The target is a DUF4307 domain-containing protein from Candidatus Phosphoribacter hodrii, and the sequence used may be just one domain of it.

Target sequence: MSSQRPRITPGTGKWWALGIAFTLAFTGFASWKVLSVADQAIDVTLTAVSVVDDRTTVVTFDLHRPPAQAVVCTVQAQDQRKAVVGTVTVDLPPATERTTTHQVTVKTTTRAFTGLVHDCVRA

The binder is a nanobody of 116 residues, starting from: EVQLVESGGGLVQAGGSLRLSCAASGSIADFKFVGWYRQAPGKQRVVVASISSTGALTYSNSVKGRFTISRDNAKNTVYLQMNSLKPEDTAVYYCWLKDYGKPNYWGQGTQVTVSS

A model of the two together, with the target as the first chain:
């Protein structure tokens, strides 16, 4: 039958106010940090892979980055065992748009099964 | 100093095609990037397509699947094949070269107008 009500004592309100203020400040700071990191993120979306012949694979991807940011990407082609059979490092120019499409030809030592973008970093 | 001369612009109806050419007075094979920008009235100049020194192709999302960039290093010429043209493609198209730590080199531009 007992219900526990919070005790209300003189002076407790300032501790609640400090707790609320700290929580709002921390949440605001954390939100600002998350948004700042997301604005500077470089993301890649693989859109197509075409194995042209035993020595040539074409990898197409979308690059998402801050406008005017030049990027260097490492693009790989792999066989069925996931061994790298070709790799190339390419410079991608800055652009006004956040998202651009890129097509990279990878020369391979043997016929590839697939391709991927290993990483992209700021130039 | 490299000089750039664009050609192939003009008036075309929506759904039509044009091929732009950019002849360079020197070797384009040595430049880090060669390509095309465009500037619509009242807007900033934006990338359309480019080719890197390693052969990587870049396209703006607004033109992917419709435009194709190519080059002929022996002729020092860059081409832009524009298919399925839309009225929003109306702009001045500029040939562009970029090299290590140097300012951009621009052509004089060629007008492309797509009527609806």
């Amino acid at each position: 039958m007992s219900s526990q009500r919070p005790r209300i004592t003189p002076g407790t309100g300032k501790w609640w106010a400090l707790g609320i203020a700290f929580t709002l400040a921390f949440t605001g700071f954390a939100s600002w940090k998350v948004l700042s990191v997301a604005d500077q993120a470089i993301d890649v979306t693989l859109t197509a892979v075409s194995v042209v012949d035993d020595r040539t694979t074409v990898v197409t991807f979308d690059l998402h980055r801050p406008p005017a940011q030049a990027v260097v990407c490492t693009v790989q082609a792999q066989d069925q065992r996931k061994a790298v059979v070709g790799t190339v490092t390419v410079d991608l120019p800055p652009a006004t748009e956040r998202t651009t499409t890129h097509q990279v030809t990878v020369k391979t030592t043997t016929r590839a099964f697939t391709g991927l973008v290993h990483d992209c970093v700021r130039a | 100093e490299v000089q750039l001369v664009e050609s192939g612009g003009g008036l075309v109806q929506a759904g039509g095609s044009l091929r732009l050419s950019c002849a360079a007075s020197g070797s384009i094979a040595d430049f880090k990037f060669v390509g095309w920008y465009r500037q619509a009235p009242g807007k900033q100049r934006v990338v359309v397509a480019s080719i890197s020194s390693t052969g990587a192709l870049t396209y703006s999302n607004s033109v992917k699947g419709r435009f194709t960039i190519s080059r002929d290093n022996a002729k020092n010429t860059v081409y832009l094949q524009m298919n399925s043209l839309k009225p929003e493609d109306t702009a001045v198209y500029y040939c562009w070269l970029k090299d290590y730590g140097k300012p951009n080199y621009w052509g004089q531009g060629t007008q492309v107008t797509v009527s609806s």

The site centres on two target strands, Thr89 to Leu92 and Thr99 to Val104, and the loop between them, which includes Pro93 to Glu97. Asp62 and Ala70 complete it. Numbering is sequential along each chain and follows no antibody scheme. All structures and binding outcomes here are computed predictions, not measurements. Each mutant is made from, and compared with, the best design so far, called the template.

## Mutant 1: CDR1 and CDR3

With Phe31Tyr/Phe33Trp/Lys98Arg/Pro103Lys in place, predicted binding is stronger than for the starting design. Like the phenylalanine before it, Trp33 rests against target Asp91, Leu92 and Pro93, but its larger ring also reaches Pro94 and donates a hydrogen bond to the Asp91 backbone. Meanwhile, binder Lys32 loses its salt bridge to Asp91, and binder Ser60 its hydrogen bond to target Glu97. Trp33 is the likeliest contributor, since the other mutated positions make no lasting contact, but its effect is not isolated. All four mutations carry forward.

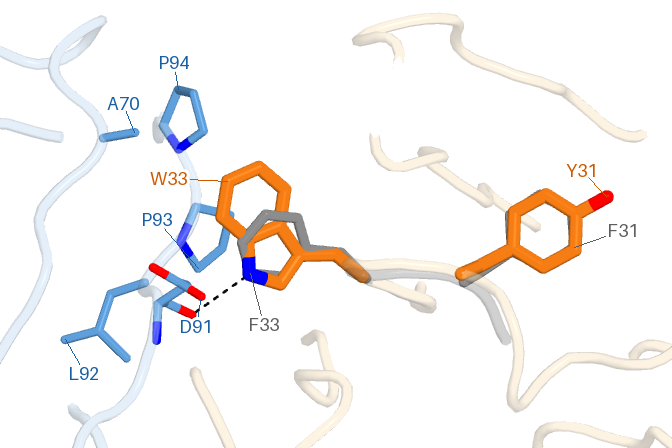
Phe33Trp and Phe31Tyr with target Ala70 and Asp91 to Pro94, showing old side chains in gray, new ones in orange and target residues in blue. Throughout, dashed lines are the polar contacts of just the one model drawn; the discussion ignores those that don't recur across predictions.

## Mutant 2: position 58

Against the target, the Thr58Ser form is predicted to perform better than the template. Both side chains lie against target His102 and hydrogen-bond to it, so the contacts do not explain why dropping a methyl group helps. Ser58 joins the template.

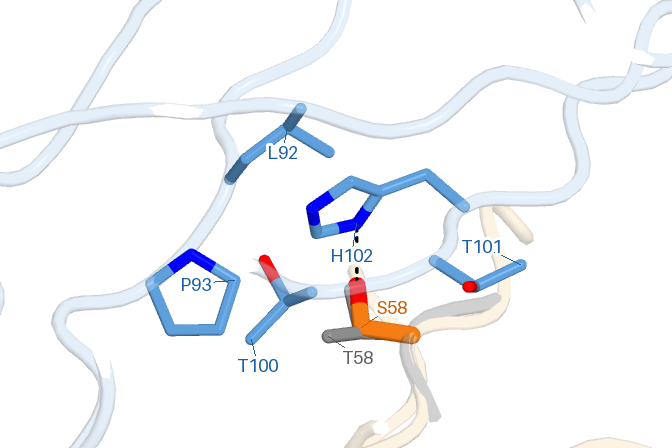
Thr58Ser beside target Leu92, Pro93 and Thr100 to His102.

## Mutant 3: CDR1 and CDR2

Under Trp33Tyr/Ser52Pro/Leu57Val/Tyr59Lys, the modelled interface becomes far weaker. No reliable binding arrangement emerges. In the template, Trp33 covers target Asp91 to Pro94, while binder Leu57 and Tyr59 pair backbone to backbone with target Gln103 and Thr101. Both patches may be disturbed, and proline could distort CDR2, but no single mutation can be blamed.

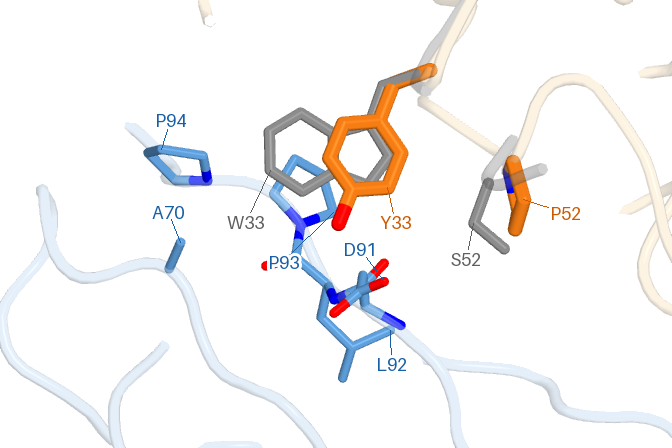
Trp33Tyr and Ser52Pro laid onto the template's pose, with target Ala70 and Asp91 to Pro94.

## Mutant 4: position 59

Tyr59Arg in the binder is expected to lower affinity sharply. The nanobody can no longer be placed with confidence. Tyr59 bonds to target Thr101 through its backbone, which arginine could also do, so the aromatic ring may matter for holding this binder strand in shape.

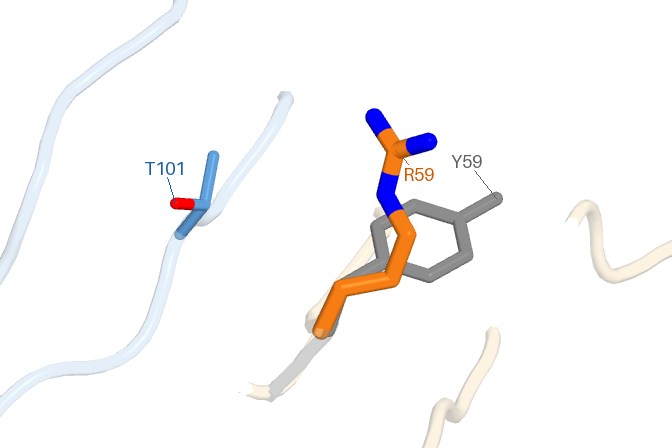
Tyr59Arg with target Thr101.

## Mutant 5: position 57

With Leu57Ile in place, predicted binding is far weaker than for the template. The backbone hydrogen bond to target Gln103 survives, but the side chain no longer nestles against that residue. Isoleucine is as hydrophobic as leucine but branches closer to the backbone, which suggests that shape matters here.

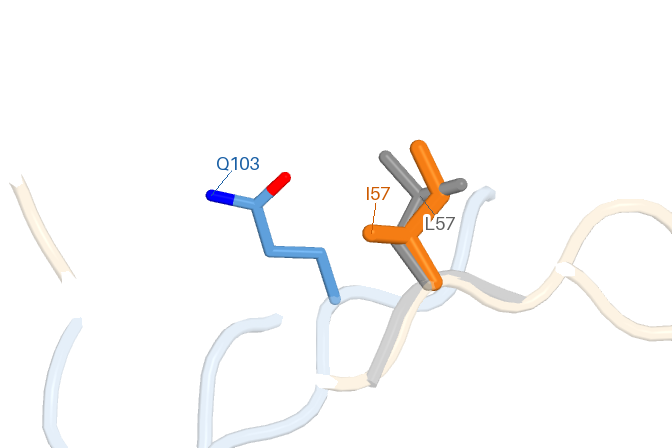
Leu57Ile with target Gln103.

## Mutant 6: position 57

The Leu57Ser form is predicted to perform far worse than the template. Again the backbone bond to target Gln103 remains and the packing goes, probably because serine is too short. A new contact between binder Val47 and target Thr96 does not make up the difference.

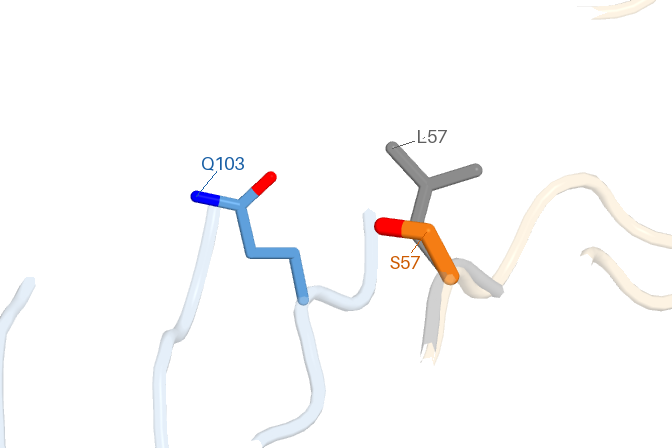
Leu57Ser with target Gln103.

## Mutant 7: across CDR2

Under Ser52Asp/Thr54Ser/Leu57Phe/Ser58Gln, the computed interface becomes much weaker. There is no trustworthy complex to inspect. Bulkier side chains may spoil the fit of binder Leu57 and Ser58 against target Gln103 and His102, and the new aspartate could repel target Asp91, but these effects cannot be separated.

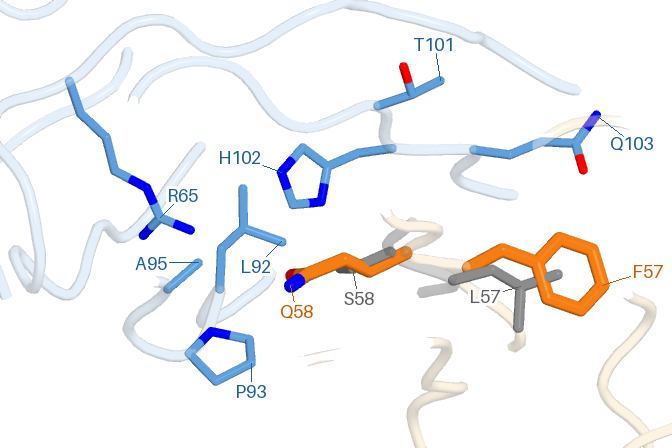
Ser58Gln and Leu57Phe with target residues including Leu92, Pro93 and Thr101 to Gln103.

## Mutant 8: position 31

Tyr31Phe in the binder is expected to leave affinity about the same. Neither ring makes a persistent target contact, and this reversal suggests that the added hydroxyl contributes little to the first mutant's gain. The template keeps Tyr31.

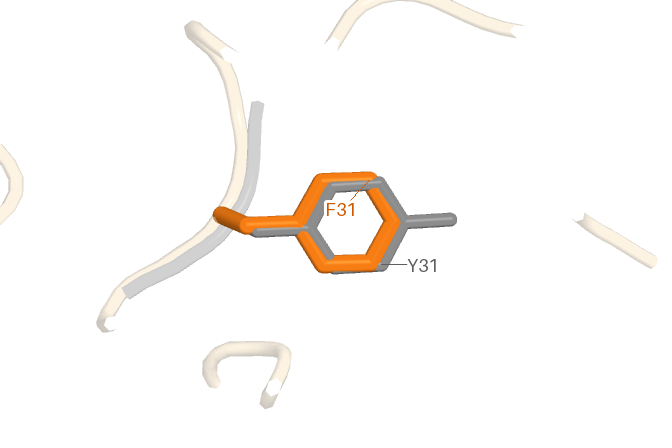
Tyr31Phe, with no target residue close enough to be drawn.

## Mutant 9: position 54

With Thr54Gln in place, predicted binding is stronger than for the template. Threonine only grazes target Thr89 and Val90. Glutamine lies against Val90 and Asp91 and hydrogen-bonds to both the backbone and the side chain of Asp91. Its extra length appears to bring an amide, which can donate and accept hydrogen bonds, within reach of this strand. Gln54 carries forward.

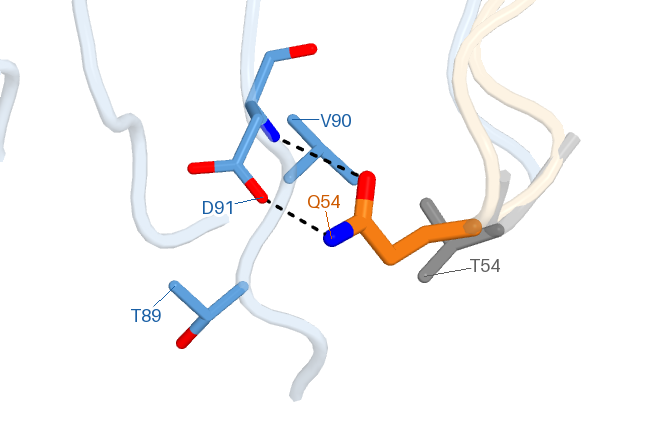
Thr54Gln beside target Thr89, Val90 and Asp91.

## Mutant 10: all three CDRs

The Lys32Leu/Trp33Phe/Gln54Thr/Tyr100Arg form is predicted to fare far worse than the template. Binder Leu32 still touches target Asp91, and binder position 100 stays out of steady contact. However, Phe33 and Thr54 give up their predecessors' hydrogen bonds to Asp91, and the smaller ring misses target Pro94. These losses plausibly outweigh new packing of binder Ser58 against target Pro93 and binder Asn61 against target Thr99.

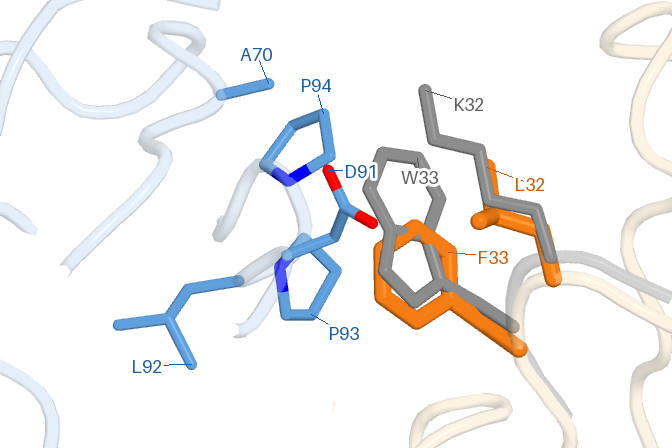
Trp33Phe and Lys32Leu with target Ala70 and Asp91 to Pro94.

## Mutant 11: across CDR2

Under Ser50Thr/Gln54Asp/Ala56Leu/Tyr59Leu, the modelled interface becomes far weaker. Binder Asp54 loses the glutamine's contacts, perhaps repelled by target Asp91. Leu56 meets target Leu92 and Val104 where alanine met Val90, and Leu59 keeps the backbone bond to target Thr101. Binder Thr50 and Ser58 now press on target Pro93 and binder Lys32 regains its salt bridge, but Trp33 loses its hydrogen bond. The cost cannot be assigned to one mutation.

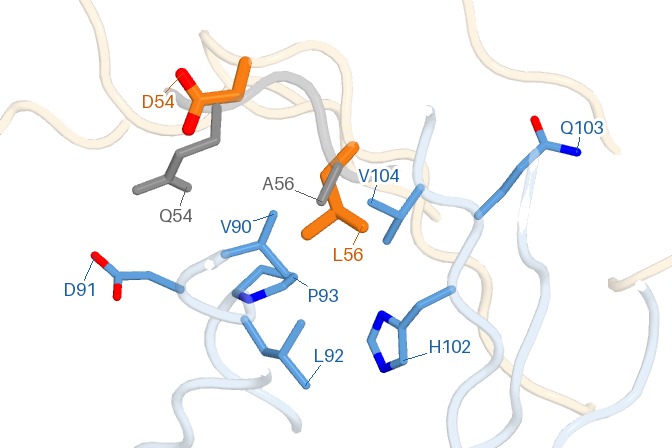
Ala56Leu and Gln54Asp with target Val90 to Pro93 and His102 to Val104.

## Mutant 12: position 33

Trp33Pro in the binder is expected to reduce affinity greatly. No dependable placement on the target remains. Proline can neither span target Asp91 to Pro94 nor replace the indole's hydrogen bond, and it may also strain the binder's backbone.

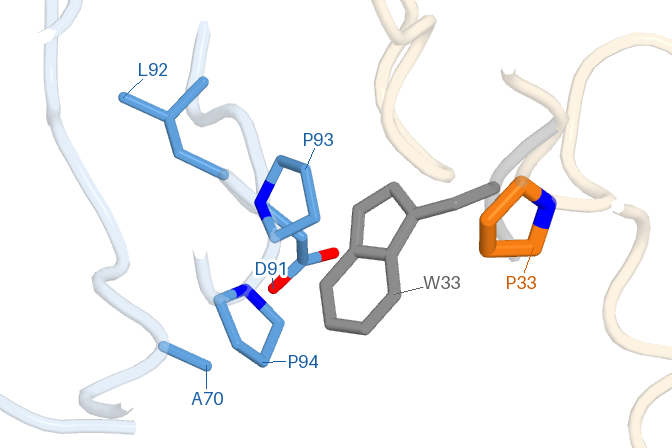
Trp33Pro laid onto the template's pose, with target Ala70 and Asp91 to Pro94.

## Mutant 13: position 55

With Gly55His in place, predicted binding is about the same as for the template. Either residue only brushes target Gln103, so the added ring probably points toward solvent. The template keeps Gly55.

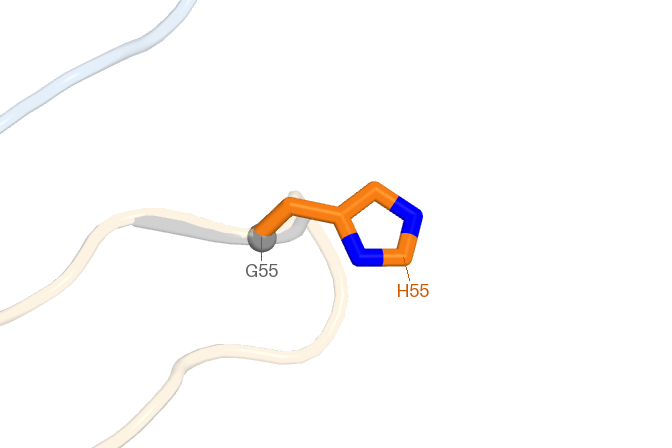
Gly55His, with no target residue near enough to be drawn.

## Mutant 14: position 52

The Ser52Asn form is predicted to perform far worse than the template. Serine scarcely reaches target Asp91, whereas asparagine hydrogen-bonds to its backbone. Binder Gln54, however, loses its own bonds to Asp91 and its packing against target Val90, and bonds to the backbone of target Thr89 instead. The new amide seems to displace a more valuable neighbour.

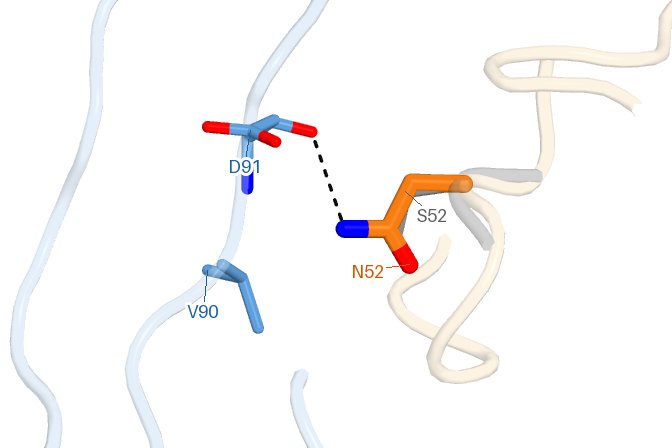
Ser52Asn beside target Val90 and Asp91.

## Mutant 15: all three CDRs

Under Lys32Arg/Trp33Phe/Gln54Ala/Lys103Arg, the computed interface becomes much weaker. Binder Arg32 turns simple packing against target Asp91 into a salt bridge, while binder position 103 still has no lasting contact. Phe33 and Ala54 forfeit the hydrogen bonds to Asp91 and some of the surrounding packing, a loss that the charge pair apparently cannot repay.

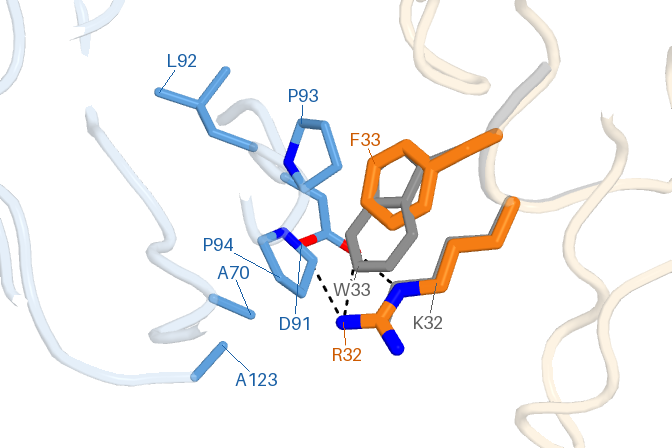
Trp33Phe and Lys32Arg with target Ala70, Asp91 to Pro94 and Ala123.

## Mutant 16: position 56

Ala56Met in the binder is expected to lower affinity steeply. Methionine keeps the contact with target Val90 and adds Leu92 and Val104. Binder Lys32 also regains its salt bridge, and binder Val47 meets target Thr96. Yet Trp33 and Gln54 both lose their bonds to the target's Asp91 backbone, and Gln54 leaves Val90 for the backbone of target Thr89. As may also happen with leucine here, the extra bulk seems to push the binder out of alignment.

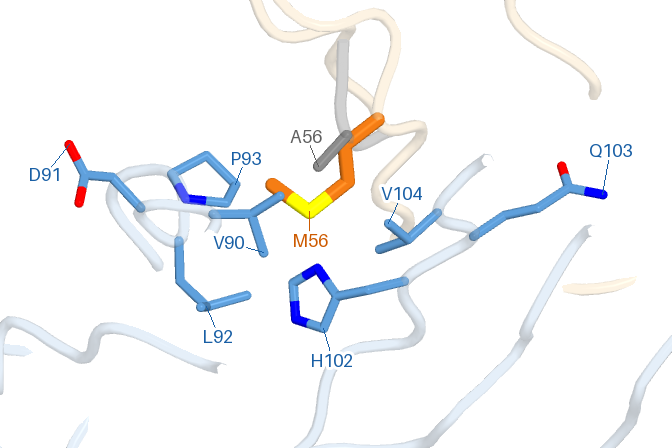
Ala56Met with target Val90 to Pro93 and His102 to Val104.

## Mutant 17: position 52

With Ser52Ala in place, predicted binding is on a par with the template. Both residues merely skim target Asp91. Together with the asparagine result, this suggests that small size matters more here than the hydroxyl. The template keeps Ser52.

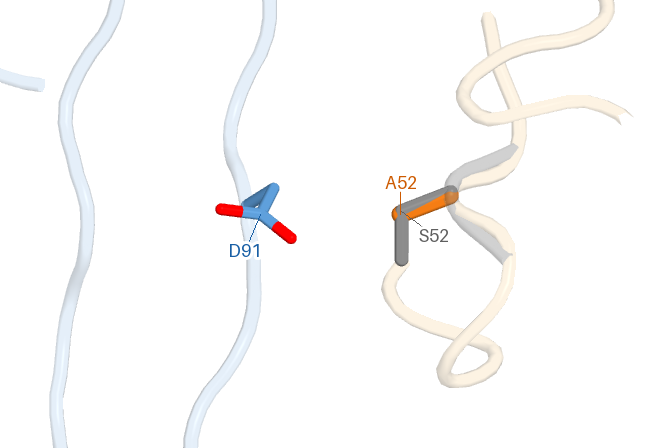
Ser52Ala with target Asp91.

## What the target wants from a binder

The best design overall is mutant 9, which carries Phe31Tyr/Phe33Trp/Thr54Gln/Thr58Ser/Lys98Arg/Pro103Lys. It is predicted to bind far better than the starting design, and its interface is modelled with confidence.

Its sequence is: EVQLVESGGGLVQAGGSLRLSCAASGSIADYKWVGWYRQAPGKQRVVVASISSQGALSYSNSVKGRFTISRDNAKNTVYLQMNSLKPEDTAVYYCWLRDYGKKNYWGQGTQVTVSS

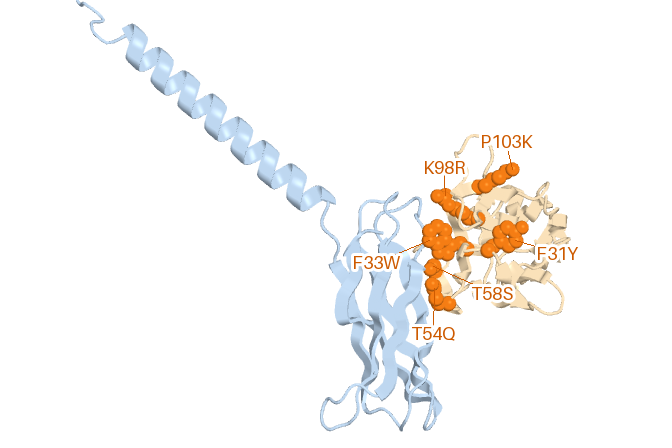
The whole final complex, with the target in pale blue, the binder in pale orange and side chains that differ from the start as orange spheres.

The predictions favor a binder that grips both target strands. On the first, they favor tryptophan at binder position 33, covering target Asp91 to Pro94, and glutamine at 54, with both hydrogen-bonding to the Asp91 backbone. On the second, they favor binder Leu57, Ser58 and Tyr59 opposite target Gln103, His102 and Thr101. Backbone pairing alone appears insufficient there: leucine is preferred to isoleucine or serine at 57, serine to threonine at 58, and tyrosine to arginine at 59.

The binder's framework adds contacts whose importance is untested. Val46 and Val47 meet the target loop at Ala95 and Thr96, Asn61 bonds to target Glu97, and Lys64 forms a salt bridge with target Asp62.

The predictions also favor small residues at binder positions 52 and 56, while 31 and 55 tolerate the single mutations tried. They weigh against proline at 33, and against any added packing, hydrogen bond or salt bridge that costs Trp33 or Gln54 its hold on target Asp91.